Researcher: What surface does this antibody Fv cover on its target, a DUF3343 domain-containing protein from Eubacteriales?

Target: MVYYIKIGSITNAQRARSVLHAKSVNGQIRRLENPGPGDGCGYIIAVEDADEAVRILNKAGLRILGVERA

Starting design: VH: QVQLQQPGSELVRPGASVKLSCKASGYNLSLSKGHWVKQRPGQGLEWIGNIYVSLGVINYNEKFKRKATLTVDTSSNTAYMELSSLTSEDSAVYFCTVIVLEYWGQGTSVTVSS VL: DVVMTQTPLSLPVSLGDQASISCRSSQSLVNSNGNTYLHWYLQKPGQSPKLLIYKASDRDSGVPDRFSGSGSGTDFTLKISRVEAEDLGVYFCSQTFTTSITFGGGTKLEIK

Modeller: It covers a charged helix, A50 to K59, and a neighbouring stretch, I64 to R69, with Y3 alongside. Binder residues carry H: or L: for heavy or light chain, target residues have no prefix, and numbering is sequential along each chain. All structures and outcomes here are predicted, not measured, and real binding may differ.

Researcher: In the first round, would H:V57E bind more weakly than the start, or more strongly?

Modeller: More strongly, most likely. Valine only grazes R69, whereas glutamate forms a salt bridge with it, the probable source of the gain. Elsewhere, L:Y37 gains a hydrogen bond to D49 and H:Y103 loses one to N58. This becomes the parent, the best design so far, on which further changes build.

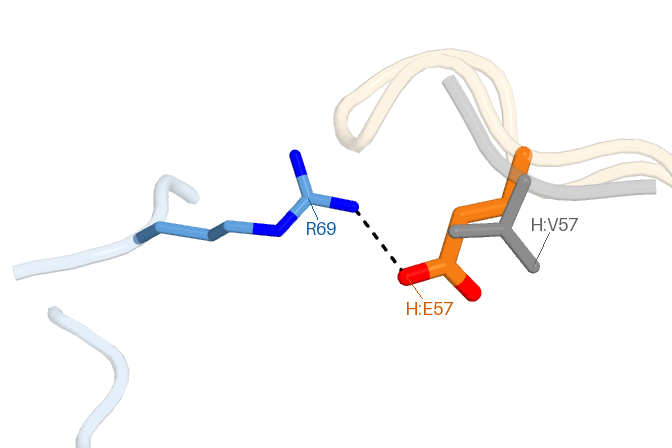
H:V57E beside R69, with the old side chain gray, the new one orange and the target blue. Here and below, any dashes link polar atoms that lie close in one sampled model; the text goes by what most predictions agree on, which may be fewer bonds.

Researcher: Would L:D60E compromise the parent's hold?

Modeller: Unlikely; it probably stays the same. The longer acid bridges R55 as well as K59, but H:E102 already pairs with both, so the addition may be redundant. The parent stays.

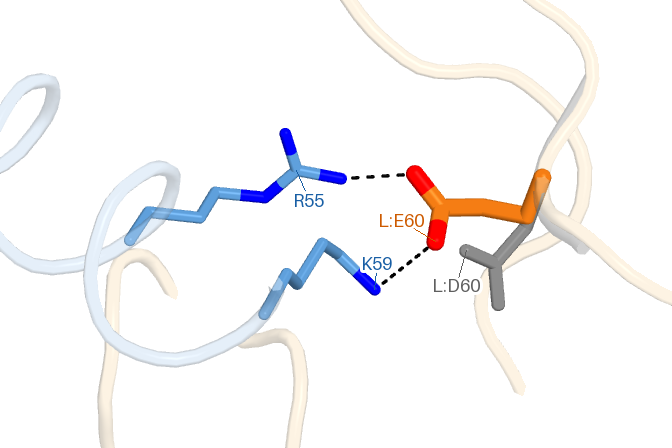
L:D60E with target R55 and K59.

Researcher: I'm considering ordering H:E102D. Does it bind better or worse?

Modeller: Neither; it is predicted to be about the same. The shorter acid keeps both salt bridges, to R55 and K59, suggesting that either length serves. It is not adopted.

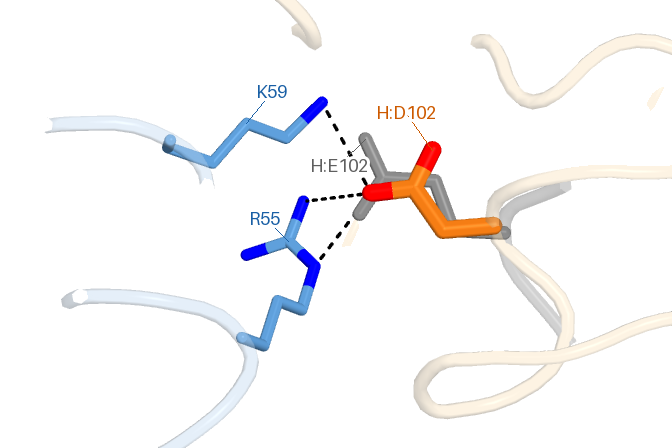
H:E102D with target R55 and K59.

Researcher: What is the expected effect of H:L55Y?

Modeller: It is expected to diminish binding greatly. Leucine lies against Y3, V67, E68 and R69. Tyrosine hydrogen-bonds to the strand's backbone but stops packing against Y3 and V67, so its ring probably fits poorly.

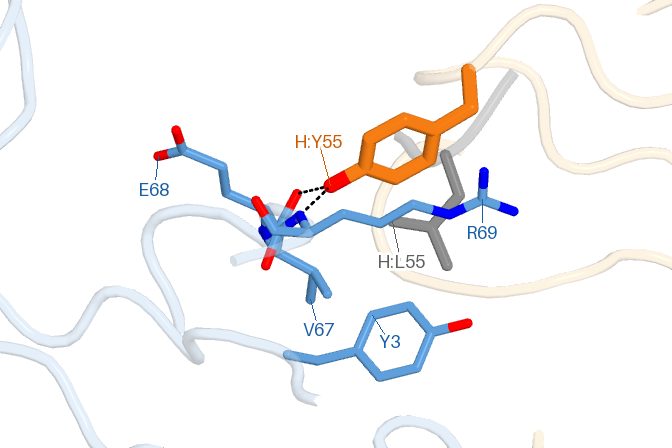
H:L55Y with target Y3, V67, E68 and R69.

Researcher: Does H:K33E/L:I101T bring stronger binding?

Modeller: No, predicted binding weakens sharply, and the binder cannot be placed reliably. H:K33 forms a salt bridge with D51, which glutamate would plausibly repel. L:I101 has no consistent target contact, but its share of the loss is unknown.

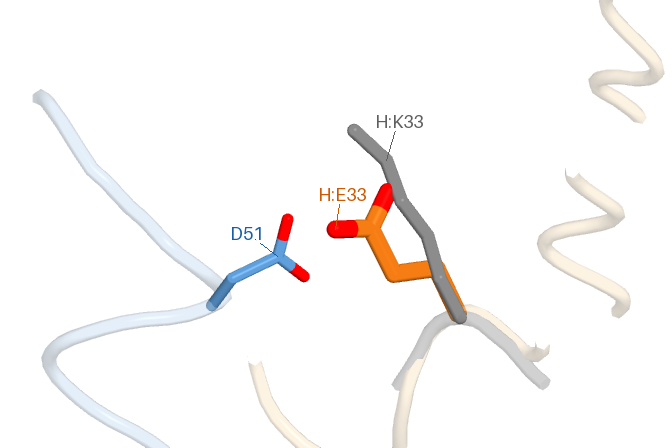
H:K33E with target D51.

Researcher: Would L:Y37R make binding weaker or stronger?

Modeller: Probably neither; roughly equal. A hydrogen bond to the loop residue D49 becomes a salt bridge, apparently an even trade. The parent keeps tyrosine.

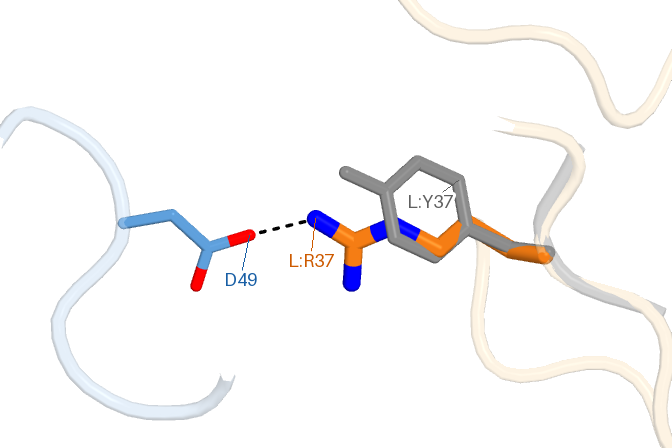
L:Y37R with target D49.

Researcher: Is H:Y52D likely to compromise the hold?

Modeller: Yes, likely severely. Tyrosine only brushes A50, D51 and V67, but aspartate makes no lasting contact, and H:K33 and H:S54 lose their packing against D51 and V67 respectively. The ring may brace its neighbours.

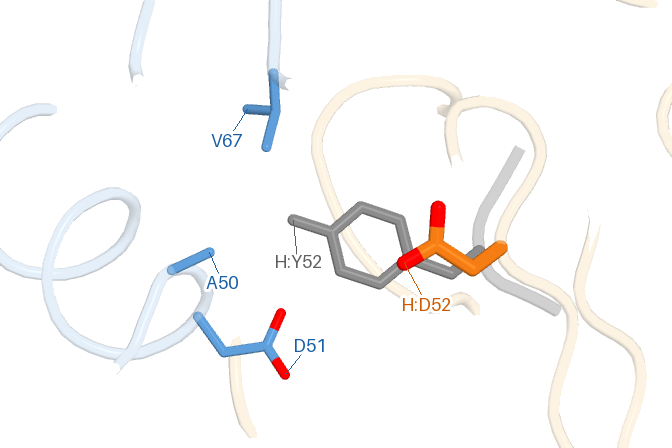
H:Y52D with target A50, D51 and V67.

Researcher: If I order H:S54Y/H:Y103H, should it bind better or worse?

Modeller: About the same, by the prediction. H:Y54 adds G66 to serine's contact with V67, while H:H103 gives up faint contacts with N58 and K59. Both changes could be neutral, or they could cancel. Neither is kept.

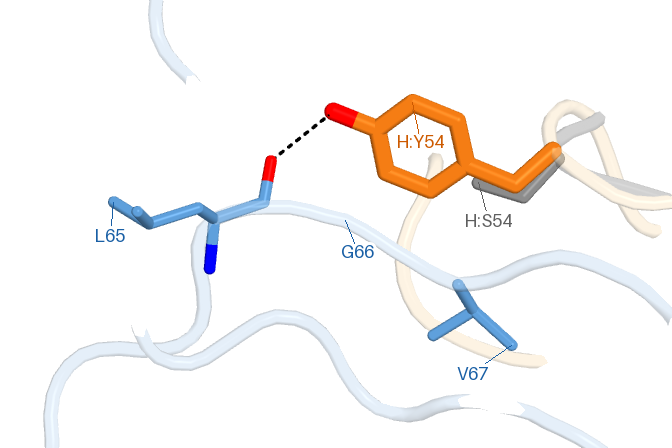
H:S54Y with target L65, G66 and V67.

Researcher: Briefly, what should H:I99L/H:V100I do to binding?

Modeller: The pair is expected to enhance it. In CDR-H3, H:L99 spreads from R55 alone to V54, R55 and N58, and H:I100 from D51 alone to D51, E52 and R55. Even charged residues offer carbon chains to pack against, and this wider coverage seems to outweigh losing the H:K33 salt bridge to D51 and the L:Y37 hydrogen bond to D49. Neither change can be credited alone, and both enter the new parent.

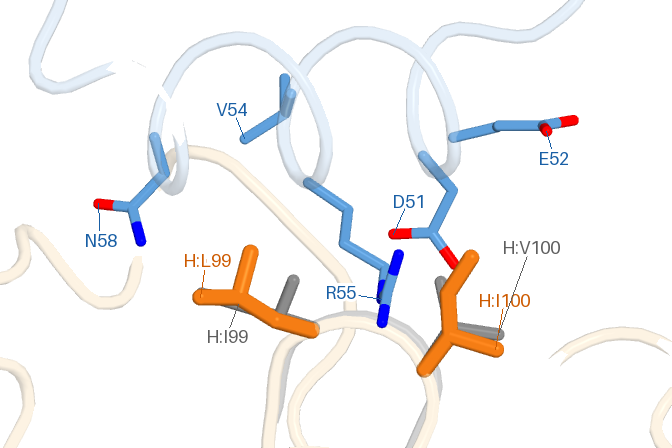
H:I99L/H:V100I with target D51, E52, V54, R55 and N58.

Researcher: Does H:Y27Q/H:S32Y bind more strongly than this new parent?

Modeller: No, modelled binding weakens. H:Y27 rests on V54 and N58, while glutamine merely skims N58. H:Y32 keeps serine's contact with V54 and hydrogen-bonds to N58, but H:L99 loses N58 and H:I100 loses E52. Poorer packing along the helix may be responsible.

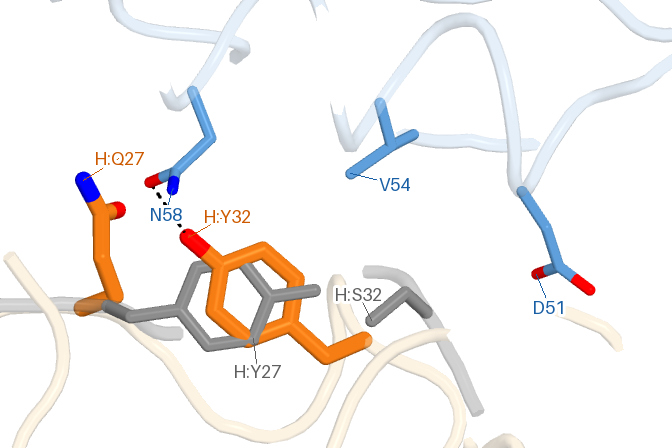
H:Y27Q/H:S32Y with target D51, V54 and N58.

Researcher: Would L:D60Q be the weaker binder, or the stronger?

Modeller: Probably neither. The salt bridge to K59 gives way to glancing contacts with R55 and K59, so this charge looks dispensable, perhaps because H:E102 also pairs with K59. The parent is unchanged.

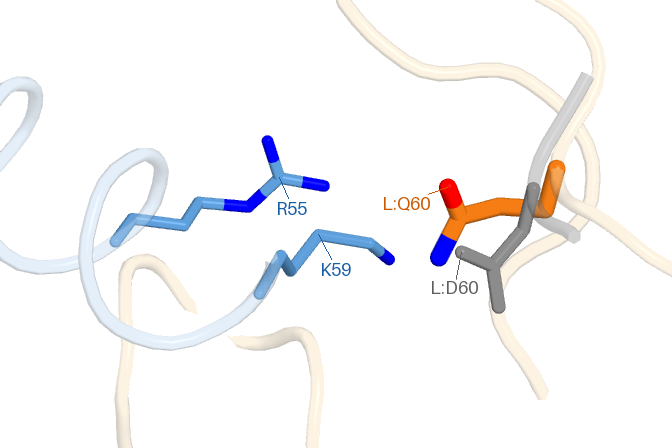
L:D60Q with target R55 and K59.

Researcher: Would H:L55D loosen the hold?

Modeller: Yes, it likely would. Aspartate still meets Y3 and R69, even hydrogen-bonding to Y3, but loses leucine's packing against E68 and its backbone hydrogen bond to R69. The H:E57 salt bridge also goes, possibly because the two acids repel each other.

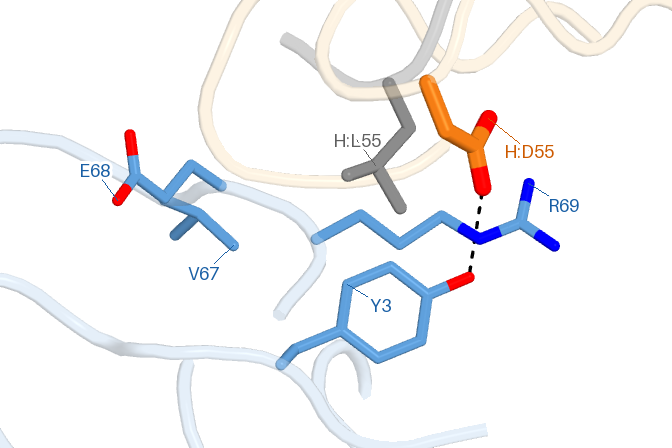
H:L55D with target Y3, V67, E68 and R69.

Researcher: Before I order H:S32K/H:L99E, does it bind better or worse?

Modeller: Far worse, according to the prediction, which finds no dependable binding arrangement. Both original residues lie against V54, and H:L99 also covers R55 and N58. Burying charges beside that valine is probably costly, though either change could dominate.

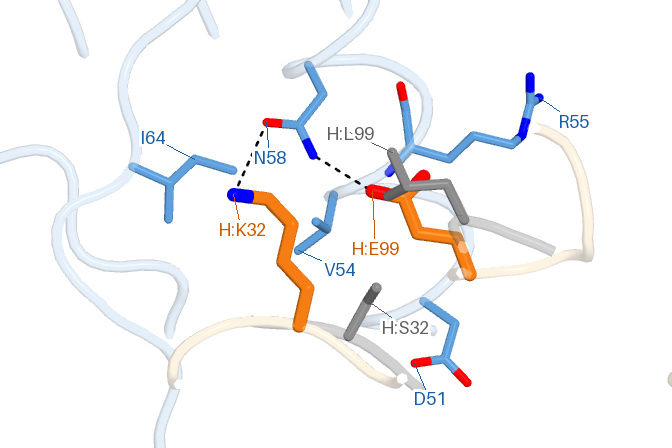
H:S32K/H:L99E with target D51, V54, R55, N58 and I64.

Researcher: For my report, what is expected from H:Y27N/H:L99N?

Modeller: Binding is expected to diminish greatly. Both positions stop packing against V54 and N58: H:N27 hardly reaches N58, and H:N99 leaves R55 too, settling on D51. H:I100 also loses D51 and E52. Small polar side chains seem unable to cover this helix face.

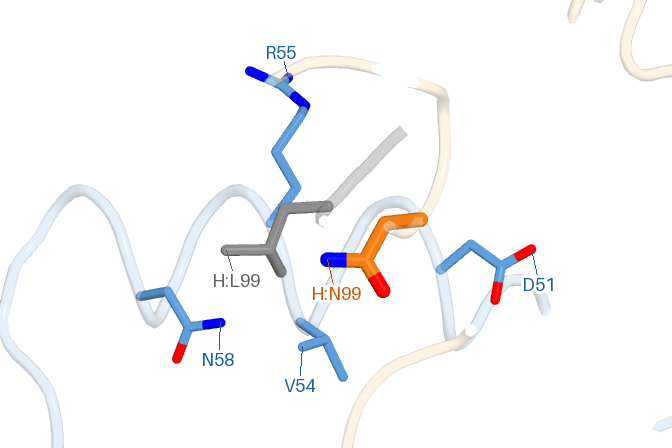
H:L99N with target D51, V54, R55 and N58.

Researcher: Does H:L31H/H:E102Y strengthen binding?

Modeller: No, computed binding falls steeply. Histidine keeps leucine's contact with I64 but loses G66. Tyrosine lies against R55 and K59 and hydrogen-bonds to K59, replacing glutamate's salt bridges to both. Lost charge pairing is a plausible cause, but this round cannot separate the changes.

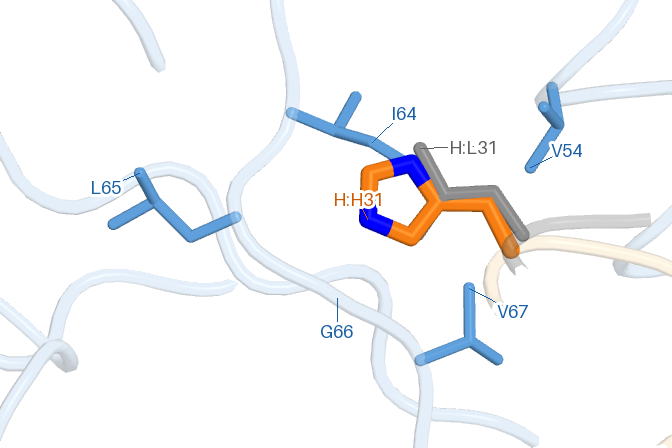
H:L31H with target V54, I64, L65, G66 and V67.

Researcher: Would H:Y27R bind more weakly or more strongly?

Modeller: More weakly, most likely. Arginine only grazes V54 and N58, where tyrosine packs. With glutamine and asparagine also losing that packing, this single change suggests that the ring matters.

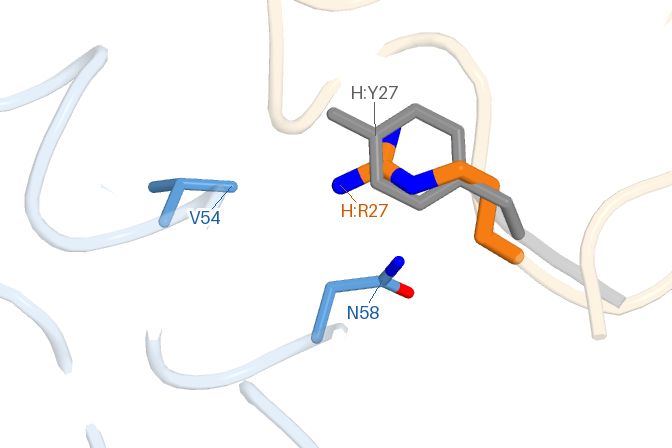
H:Y27R with target V54 and N58.

Researcher: Would H:Y52T compromise the grip?

Modeller: Yes, probably by a lot. Tyrosine's light contacts with A50, D51, V54 and V67 vanish, which hardly explains so large a drop. Since neutral threonine suffers as aspartate does, the missing ring is a likelier cause than charge.

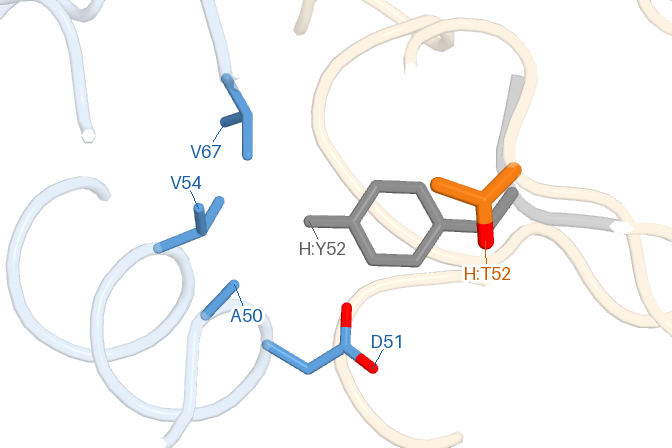
H:Y52T with target A50, D51, V54 and V67.

Researcher: Would ordering H:Y103D get me a better binder or a worse one?

Modeller: A much worse one, as modelled. Tyrosine's own contacts with N58 and K59 are marginal, and aspartate holds none. However, H:L99 also loses N58, and H:I100 loses D51 and E52. Histidine is tolerated here alongside H:S54Y, so a ring may help position CDR-H3.

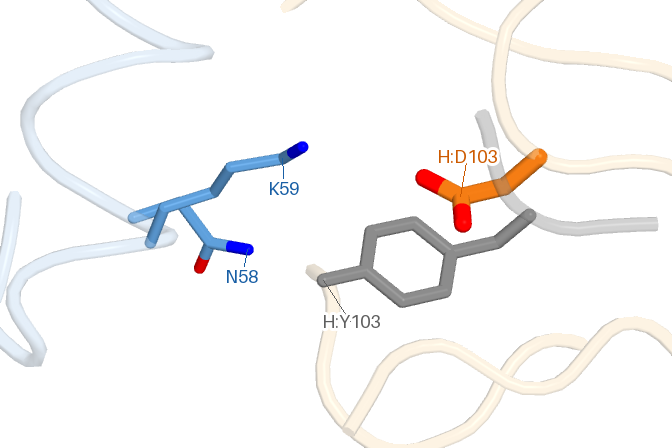
H:Y103D with target N58 and K59.

Researcher: Which design is best overall?

Modeller: The one carrying H:V57E/H:I99L/H:V100I. It is predicted to bind far better than the start, with a confidently modelled interface.

Final design: VH: QVQLQQPGSELVRPGASVKLSCKASGYNLSLSKGHWVKQRPGQGLEWIGNIYVSLGEINYNEKFKRKATLTVDTSSNTAYMELSSLTSEDSAVYFCTVLILEYWGQGTSVTVSS VL: DVVMTQTPLSLPVSLGDQASISCRSSQSLVNSNGNTYLHWYLQKPGQSPKLLIYKASDRDSGVPDRFSGSGSGTDFTLKISRVEAEDLGVYFCSQTFTTSITFGGGTKLEIK

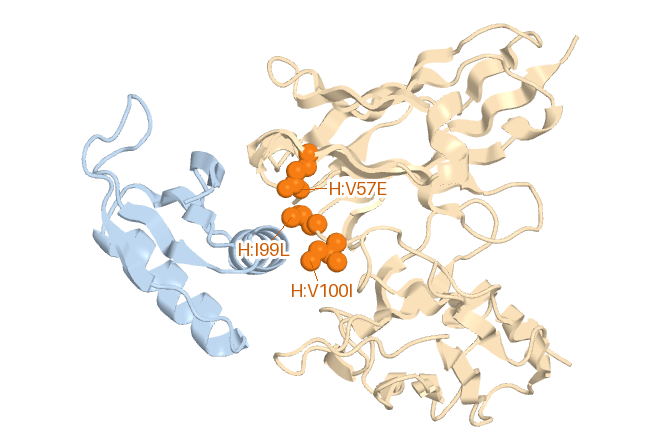
The final complex, with the target pale blue, the binder pale orange and side chains that differ from the start as orange spheres.

Researcher: What does this target want from a binder?

Modeller: The predictions favor nonpolar packing bordered by complementary charges. On the helix, that means aliphatic H:L99 and H:I100, with aromatic H:Y27 over V54 and N58. On the neighbouring stretch, H:L31 covers I64 and G66, and leucine suits H:L55, against Y3, E68 and R69.

They also favor acids at H:E57, facing R69, and H:E102, facing R55 and K59, with H:K33 kept beside D51. L:Y54 against R55 and L:K55 paired with E52 belong to the interface but are untested, while L:D60 tolerates glutamate or glutamine.

They argue against charged or small polar side chains over V54, an acid facing D51, tyrosine or aspartate replacing H:L55, and removing the rings of H:Y52 or H:Y103, which appear to matter despite scarcely meeting the target.